Side-chain swaps in an antibody against a Lokiarchaeota DUF3303 protein

The starting design is an antibody Fv that sits across a helix and its flanking loops on a DUF3303 domain-containing protein from Candidatus Lokiarchaeota. Every structure and outcome here is computed, not measured.

Target: MVKIMMVAKFPPHKLNELIKNYMSTDKPAYPDFLKKVEHWAAQVIDDKHKTYAVYECPDDKVLESMAALSKRFIYYASVEGYTFKMELLTEADAAIKYMLEK

Starting design: VH: EVQLVESGGALVQPGRSLRLSCAASGFTISKSDVHWVRQAPGKGLEWVSGIYKVGGMIGYADSVKGRFTISRDNAKNSLYLQVNSLRAEDTALYYCVKGAEYDPKGRAVVGTFLYWGQGTLVTVSS VL: DIVMTQFPLSLPVTPGEPASISCRSSQSVVDSKGNTYLDWYLQKPGQSPQLLIYLASTRASGVPDRFSGSGSGTDFTLKISRVEAEDVGVYYCMQNWEQNTFGQGTRLEIK

Co-folded model of the target and the binder:
Amino acid sequence: MVKIMMVAKFPPHKLNELIKNYMSTDKPAYPDFLKKVEHWAAQVIDDKHKTYAVYECPDDKVLESMAALSKRFIYYASVEGYTFKMELLTEADAAIKYMLEK
Amino acid sequence: EVQLVESGGALVQPGRSLRLSCAASGFTISKSDVHWVRQAPGKGLEWVSGIYKVGGMIGYADSVKGRFTISRDNAKNSLYLQVNSLRAEDTALYYCVKGAEYDPKGRAVVGTFLYWGQGTLVTVSS
Amino acid sequence: DIVMTQFPLSLPVTPGEPASISCRSSQSVVDSKGNTYLDWYLQKPGQSPQLLIYLASTRASGVPDRFSGSGSGTDFTLKISRVEAEDVGVYYCMQNWEQNTFGQGTRLEIK
């Protein structure tokens, strides 16, 4: 299983518009193998709402999952000032072990 | 039957704090948009803060950011507003409000205020 | 922030006659699909506000058809085709496109 983190930021005054987009039937659907496993909102320090969502997918579905997430989050980015990042996650001990082997 | 009953309003000096409460019945607070709206005596309405069903996201009006904190207790089906560093301009009747999510035609109507409580009065004077 | 401005601030009306209240927003409150995020509320004397109109022109459940809302973009109107004594109170427009801001209110009175 592979984990993908989506980090999004948007202006606080855009909250109603963003929620309307989340509730819209125009929102791109996720494939069945892509599961949101974590969803967190940071209450804003730097004048922006910030959200974190972690998704999980099978190893052989990473590219399709990244494409689906991109499509969904580009739809949200129609809200002025909305930005997002996509990060593939590696378990920290596994990443450290790989670096030390070379 | 949807009901919203506010409490905790009082007469306080500037710089003090209060905790306002709203007991909700007839709906599940964690599954609804819920808001605080205030009205200064003889004045108009001002949205203060809300917790949205979608993602539990929280909004604040600029006039209260950093001083007020909205929260809910799902077990008690209650909404709260912690009001800190109170100023004279915070004097108002504070309404608890249930928002609408969808209309009968399935349109998203986030930000529309459907049910209102009776309000609880906060008076800030020296 | 979007500023909402109402006209008139006070509106004396003879029962049975029409009434019209205007609301102007400092920015458009319309989405790309043409939905207009403008509500009207009535606060009767001694009562909490109640929703009359949402999405500029849609009556809330139980609101009489003598109430109608119109407008788009930045200019909005609430009309009462035939004022009744129970219509007395303060009328507020509110936008919910960017956060929520209310107009200053229009007091409707029977003369």

Numbering runs sequentially along each chain. Binder residues are marked heavy or light, and unmarked residues are the target's. The heavy chain's CDR-H2 and CDR-H3 loops cover a hydrophobic patch of Phe10, Leu15, Ile19, Tyr22 and Met23. The light chain meets a polar stretch including Lys14, Asn16, Glu17, Lys20 and Asp26. Each variant is made from and compared with the reference, the best design so far.

What happens with heavy M57I, heavy I58S and light Y37R? Heavy Met57 rests on Phe10 and Leu15, heavy Ile58 touches Gln43 and makes a backbone hydrogen bond to His49, and light Tyr37 lies against Lys20. The variant ranks far worse and is dropped. Its pose is too uncertain to read, though lost hydrophobic packing or repulsion between arginine and Lys20 could contribute.

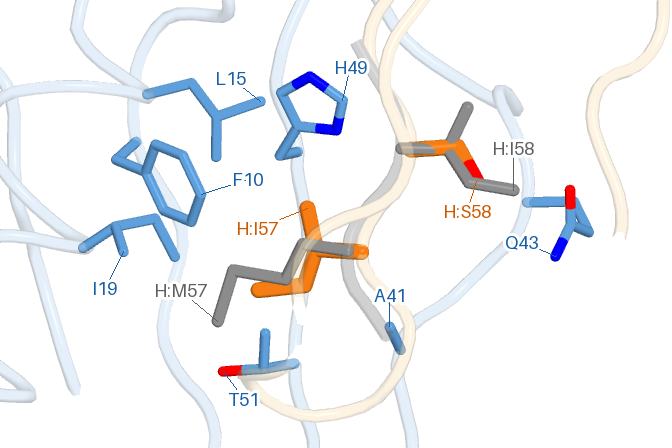
Heavy M57I and I58S near Phe10, Leu15, Gln43 and His49, with old side chains gray, new ones orange and target residues blue. Here and below, any dashes link polar atoms that lie close in one sampled model; the text counts only contacts that most of the models share.

How do heavy G59F and light K33Y fare? Heavy Gly59 grazes Leu15, while light Lys33 hydrogen-bonds to Ser24 and forms a salt bridge with Asp26. The pair is predicted to be very damaging, and no reliable pose emerges. Tyrosine cannot keep the salt bridge, and phenylalanine may not fit where glycine sits.

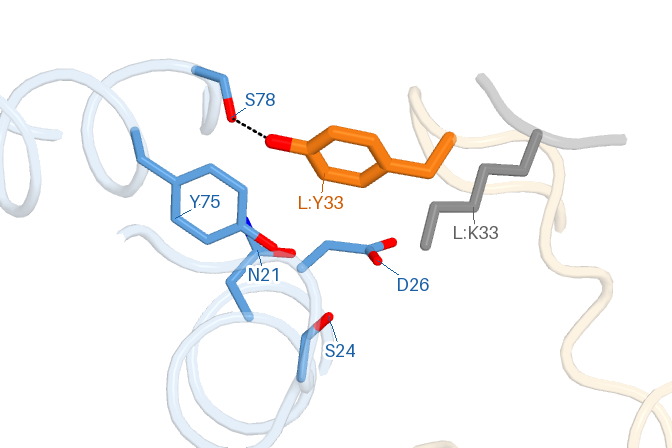
Light K33Y near Ser24, Asp26 and Tyr75.

What about heavy Y102S with light N100Y? Heavy Tyr102 leans on Met23 and hydrogen-bonds to its backbone, and light Asn100 hydrogen-bonds to Asn16. The swaps are predicted to be tolerated, with no real gain, so the reference stays. The serine makes no steady contact and the new tyrosine packs against Asn16. Either the old contacts matter little or the new packing offsets their loss.

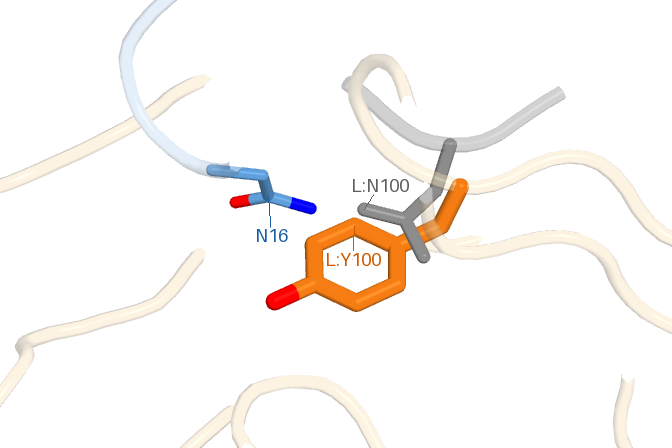
Light N100Y beside Asn16.

Suppose heavy Y102F, at that same Met23 contact, accompanies light E98W, where the glutamate pairs with Lys14. What follows? This is a poorer predicted binder, with no dependable pose. Since serine is tolerated at heavy 102, suspicion falls more on replacing a charge partner for Lys14 with a bulky ring.

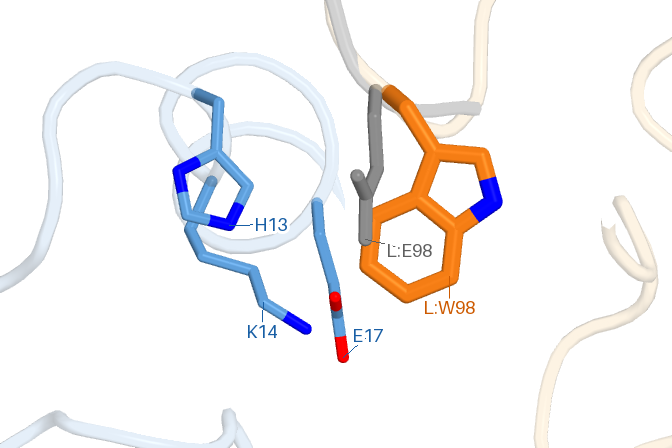
Light E98W near His13, Lys14 and Glu17.

What do light N96D and W97K do? Light Asn96 makes backbone hydrogen bonds to Asn16 and Lys20, and light Trp97 lies against Glu17. The modelled interface improves, and this variant becomes the reference. Light Asp96 forms a salt bridge with Lys20, while light Lys97 forms one with Glu17 and also bonds to it backbone to backbone. Matching the helix's charges probably explains the gain, though neither swap is isolated.

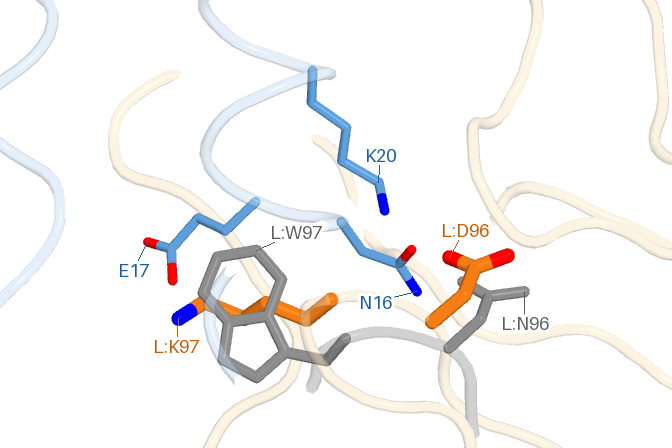
Light N96D and W97K with Asn16, Glu17 and Lys20.

How does the interface respond to heavy P104A, heavy V110L and light Y37F? Heavy Pro104 brushes Met23 and Thr25. Heavy Val110 nestles against Asn16, Ile19 and Lys20, with a backbone hydrogen bond to Lys20, which light Tyr37 also touches. The variant ranks worse. The phenylalanine still meets Lys20, but the alanine has no steady partner and the leucine keeps only its Lys20 packing. Leucine may fit this spot less well than compact valine.

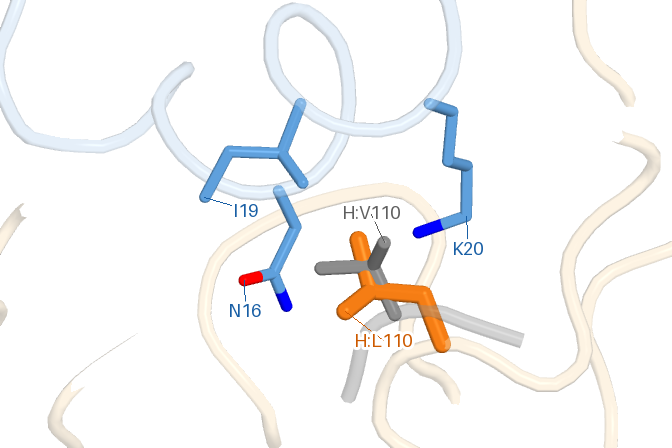
Heavy V110L beside Asn16, Ile19 and Lys20.

What if that lightly engaged proline is changed by heavy P104S, together with heavy V109L at a position lacking steady contact? The pair is predicted to be harmless, ranking about level, and is not kept. The serine skims Met23, Ser24 and Thr25 and the leucine finds no lasting partner, suggesting that both are peripheral in this pose.

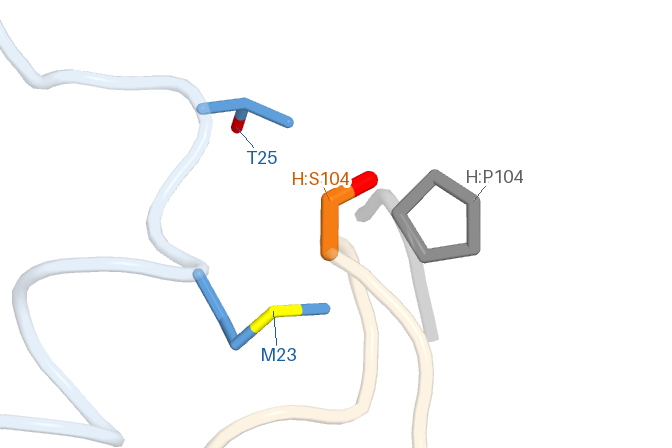
Heavy P104S near Met23 and Thr25.

Where do heavy K105Q, light Y37L and light D96W lead? Heavy Lys105 just reaches Thr25, while light Tyr37 and light Asp96 hold Lys20 by packing and charge respectively. The variant ranks about the same, leaving the reference in place. The glutamine makes a backbone hydrogen bond to Thr25, the leucine touches Lys20, and the tryptophan covers Asn16 and Lys20. Light Asp31 takes over the salt bridge to Lys20, which may compensate for the missing aspartate.

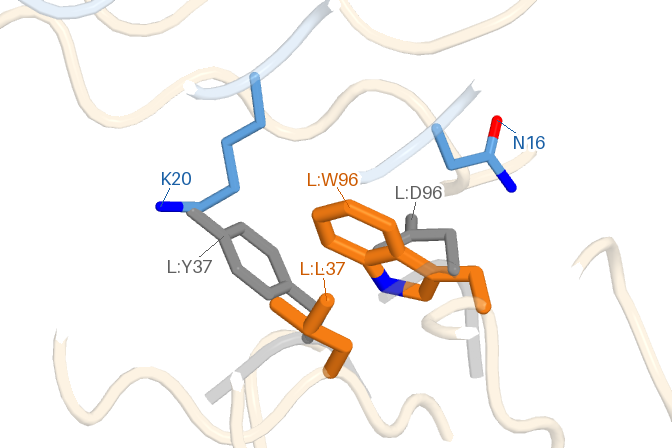
Light D96W and Y37L around Asn16 and Lys20.

What comes of heavy R107K and light E98D, which both preserve charge? Heavy Arg107 has no steady contact. Light Glu98 touches His13, pairs with Lys14 and makes a backbone bond to Asn16, but lies near the like-charged Glu17. The swaps are predicted to be advantageous, and both enter the reference. The lysine stays unengaged, the aspartate touches only His13, and light Lys33 gains hydrogen bonds to Tyr75 and Ser78. The shorter acid may ease repulsion from Glu17, but with several bonds lost, the contacts do not fully explain the gain.

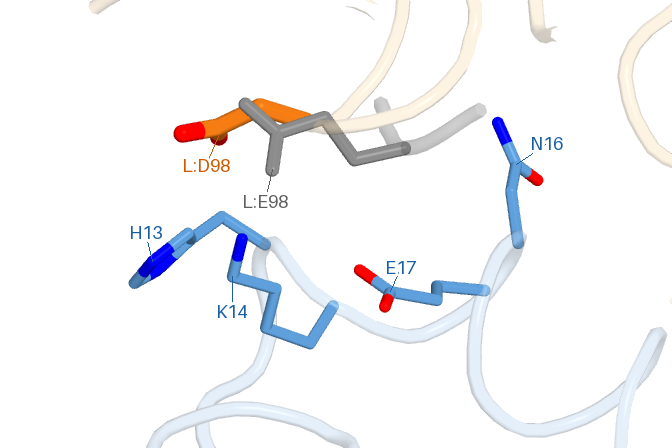
Light E98D among His13, Lys14, Asn16 and Glu17.

How do heavy Y52F, heavy G111Y and light Y37N compare? Heavy Tyr52 spans Leu15, Asn16 and Ile19 and hydrogen-bonds to Asn16, heavy Gly111 grazes Asn16, and light Tyr37 touches Glu17 and Lys20. The modelled interface deteriorates. The new tyrosine reaches Ile19 and Lys20 and the asparagine bonds to Lys20, but the phenylalanine lets go of Asn16. The missing hydroxyl is one plausible cause, and lost packing at light 37 is another.

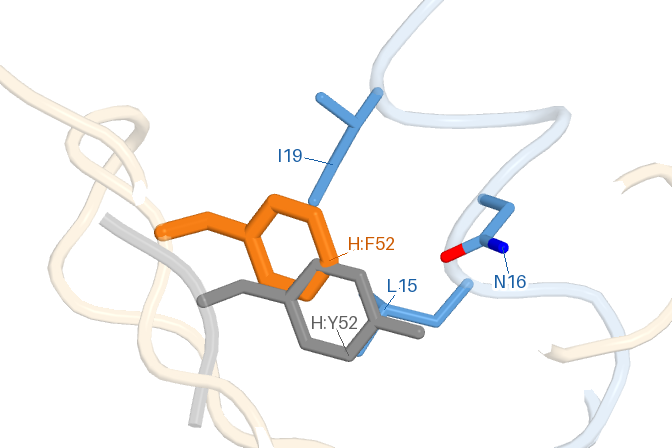
Heavy Y52F with Leu15, Asn16 and Ile19.

What is the effect of heavy V110A with light K97W? The valine sits on Asn16, Ile19 and Lys20, and the lysine pairs with Glu17, close to Lys14. The result is a far poorer predicted binder. The alanine loses steady contact, and the tryptophan lies on Glu17 and Lys20 without a salt bridge. Giving up both the valine's packing and a charge pair probably accounts for the large drop.

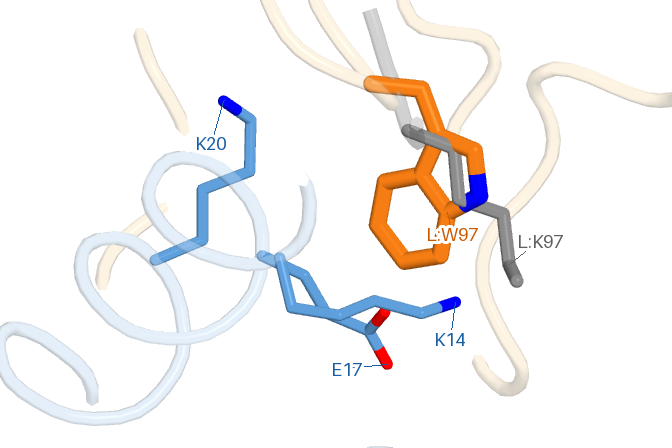
Light K97W near Lys14, Glu17 and Lys20.

Heavy Gly111 hardly reaches Asn16, and light Asp31 sits near the like-charged Glu17. What do heavy G111R and light D31S bring? They are predicted to be harmful. The arginine meets Ile19 and the serine meets Glu17, but the pose shifts and heavy Tyr102 leaves Ile19 and Met23. A long, charged side chain may suit this hydrophobic edge beside Lys20 poorly.

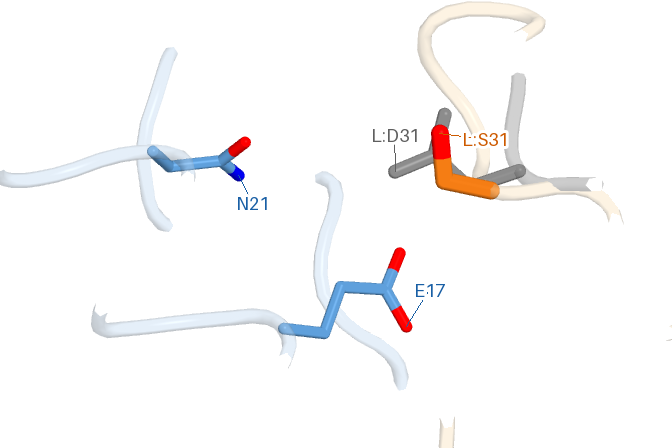
Light D31S near Glu17 and Asn21.

What about light N35L and D98L, where the asparagine rests on Lys20 and the aspartate on His13? The variant ranks worse. Light Leu35 has no steady contact, while light Leu98 touches Lys14 and Glu17 and makes a backbone bond to Asn16. Losing the acid near Lys14 or the packing on Lys20 may outweigh these additions.

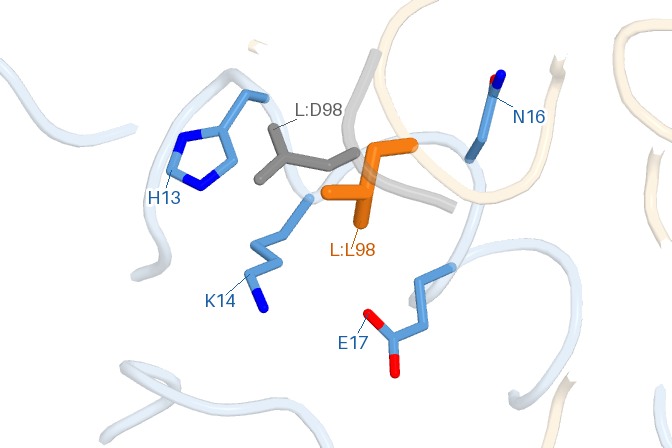
Light D98L with His13, Lys14, Asn16 and Glu17.

How do histidines fare in heavy V110H and light D98H, replacing the valine on Asn16, Ile19 and Lys20 and the aspartate on His13? The modelled interface deteriorates sharply. The pose moves, and heavy His110 makes no steady contact, although light His98 engages Lys14, Asn16 and Glu17. As with leucine and alanine at heavy 110, lost valine packing is a likely contributor.

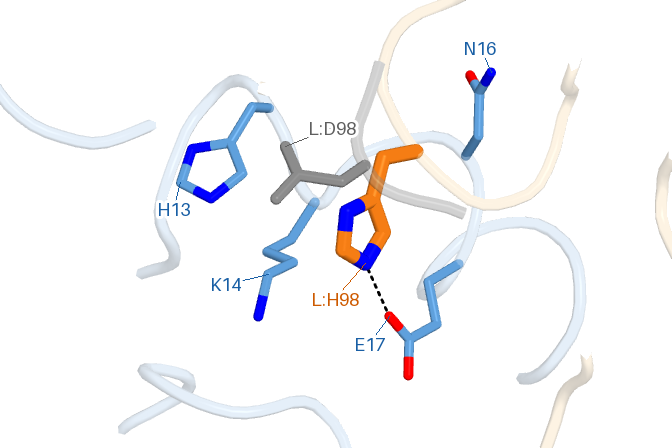
Light D98H near Lys14, Asn16 and Glu17.

What happens when heavy V54Y, G55L and G111F add bulk? Heavy Val54 touches Ile19, Tyr22 and Met23, heavy Gly55 skims Ala41 and Gln43, and heavy Gly111 grazes Asn16. This is a better predicted binder and becomes the reference. The tyrosine spans Leu18, Ile19, Tyr22 and His39, the leucine covers His39 and Ala41, and the phenylalanine lies on Asn16, Ile19 and Lys20. Heavy Met57 also gains His49 and Thr51, while CDR-H3 rearranges its contacts. Together the swaps appear to fill space along the helix and extend packing onto the neighbouring strands.

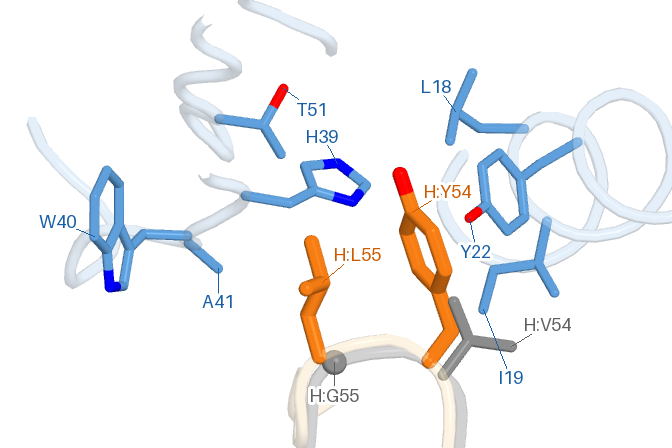
Heavy V54Y and G55L near Leu18, Ile19, Tyr22, His39 and Ala41.

What follows from heavy G106K and light A56V? The glycine's backbone hydrogen-bonds to Thr25, while the alanine has no steady contact. The pair is predicted to be damaging. Neither new residue holds the target, and light Lys33 loses its salt bridge to Asp26. Glycine may permit a loop shape that lysine disfavors.

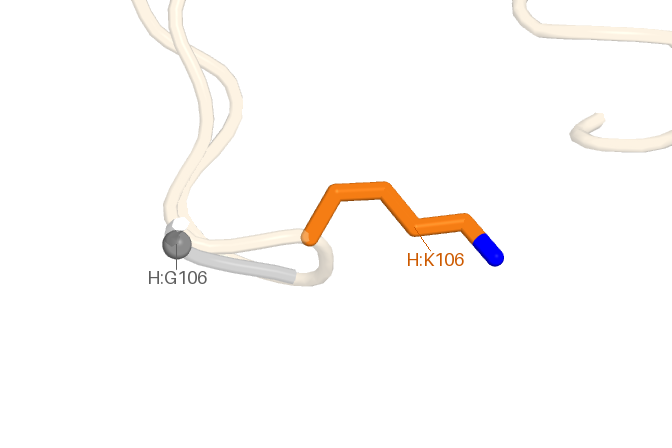
Heavy G106K, with the old binder laid onto the new pose and no target residue close enough to draw.

How do heavy Y52L, heavy I58L and light K97R rank? Heavy Tyr52 covers Leu15 and Ile19 and bonds to Asn16, heavy Ile58 brushes Leu15 and His49, and light Lys97 pairs with Glu17. The variant ranks worse. The arginine preserves the salt bridge and heavy Leu58 makes a backbone bond to His49, but heavy Leu52 loses Asn16. Phenylalanine shows the same loss, which points to the tyrosine's hydrogen bond without proving its role.

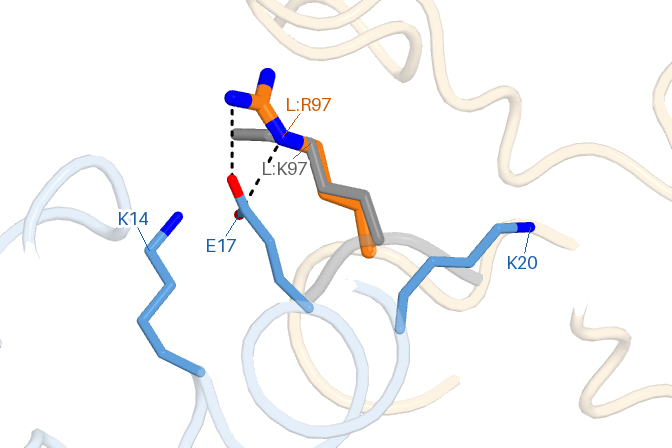
Light K97R with Lys14, Glu17 and Lys20.

The best design overall carries heavy V54Y, G55L, R107K and G111F with light N96D, W97K and E98D. It ranks far better than the start, and its interface is predicted with confidence.

Final design: VH: EVQLVESGGALVQPGRSLRLSCAASGFTISKSDVHWVRQAPGKGLEWVSGIYKYLGMIGYADSVKGRFTISRDNAKNSLYLQVNSLRAEDTALYYCVKGAEYDPKGKAVVFTFLYWGQGTLVTVSS VL: DIVMTQFPLSLPVTPGEPASISCRSSQSVVDSKGNTYLDWYLQKPGQSPQLLIYLASTRASGVPDRFSGSGSGTDFTLKISRVEAEDVGVYYCMQDKDQNTFGQGTRLEIK

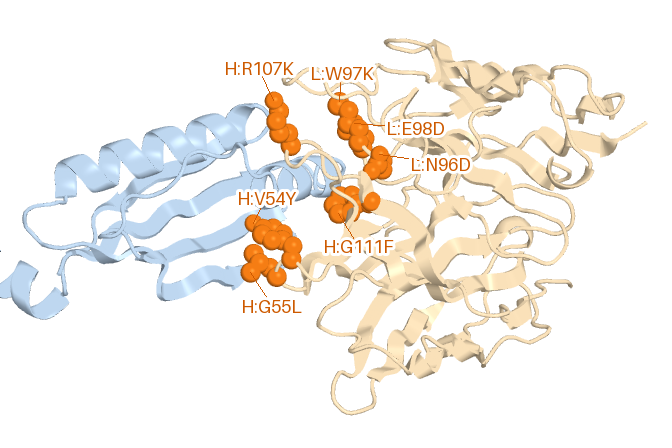
The whole final complex, with the target pale blue, the binder pale orange and side chains that differ from the start as orange spheres.

The predictions favor broad hydrophobic cover beside matched charges, although every variant combines swaps, so individual roles remain inferences. On the heavy chain, they favor aromatic Tyr54 and Phe111 against the target's Ile19, and nonpolar Leu55 and Met57 reaching the target's strands around Ala41. Heavy 52 seems to need a ring that also hydrogen-bonds to Asn16, and heavy 106 a glycine that brings the backbone to Thr25. Among charges, they favor light Asp96 opposite Lys20, light Lys97 opposite Glu17, a short acid at light 98 near Lys14, and light Lys33 opposite Asp26. Light 37 appears to need packing on Lys20, from tyrosine or perhaps leucine.

The predictions disfavor variants that remove the acid at light 98, replace light Lys33 or light Lys97, put arginine or asparagine at light 37, or sacrifice the bond from heavy Tyr52. Replacing heavy Val110 also accompanies a poorer ranking each time it is tried, although in the final pose heavy Phe111 and heavy Val109 cover that part of the helix. What seems to count there is keeping close nonpolar contact with Ile19 and the stem of Lys20.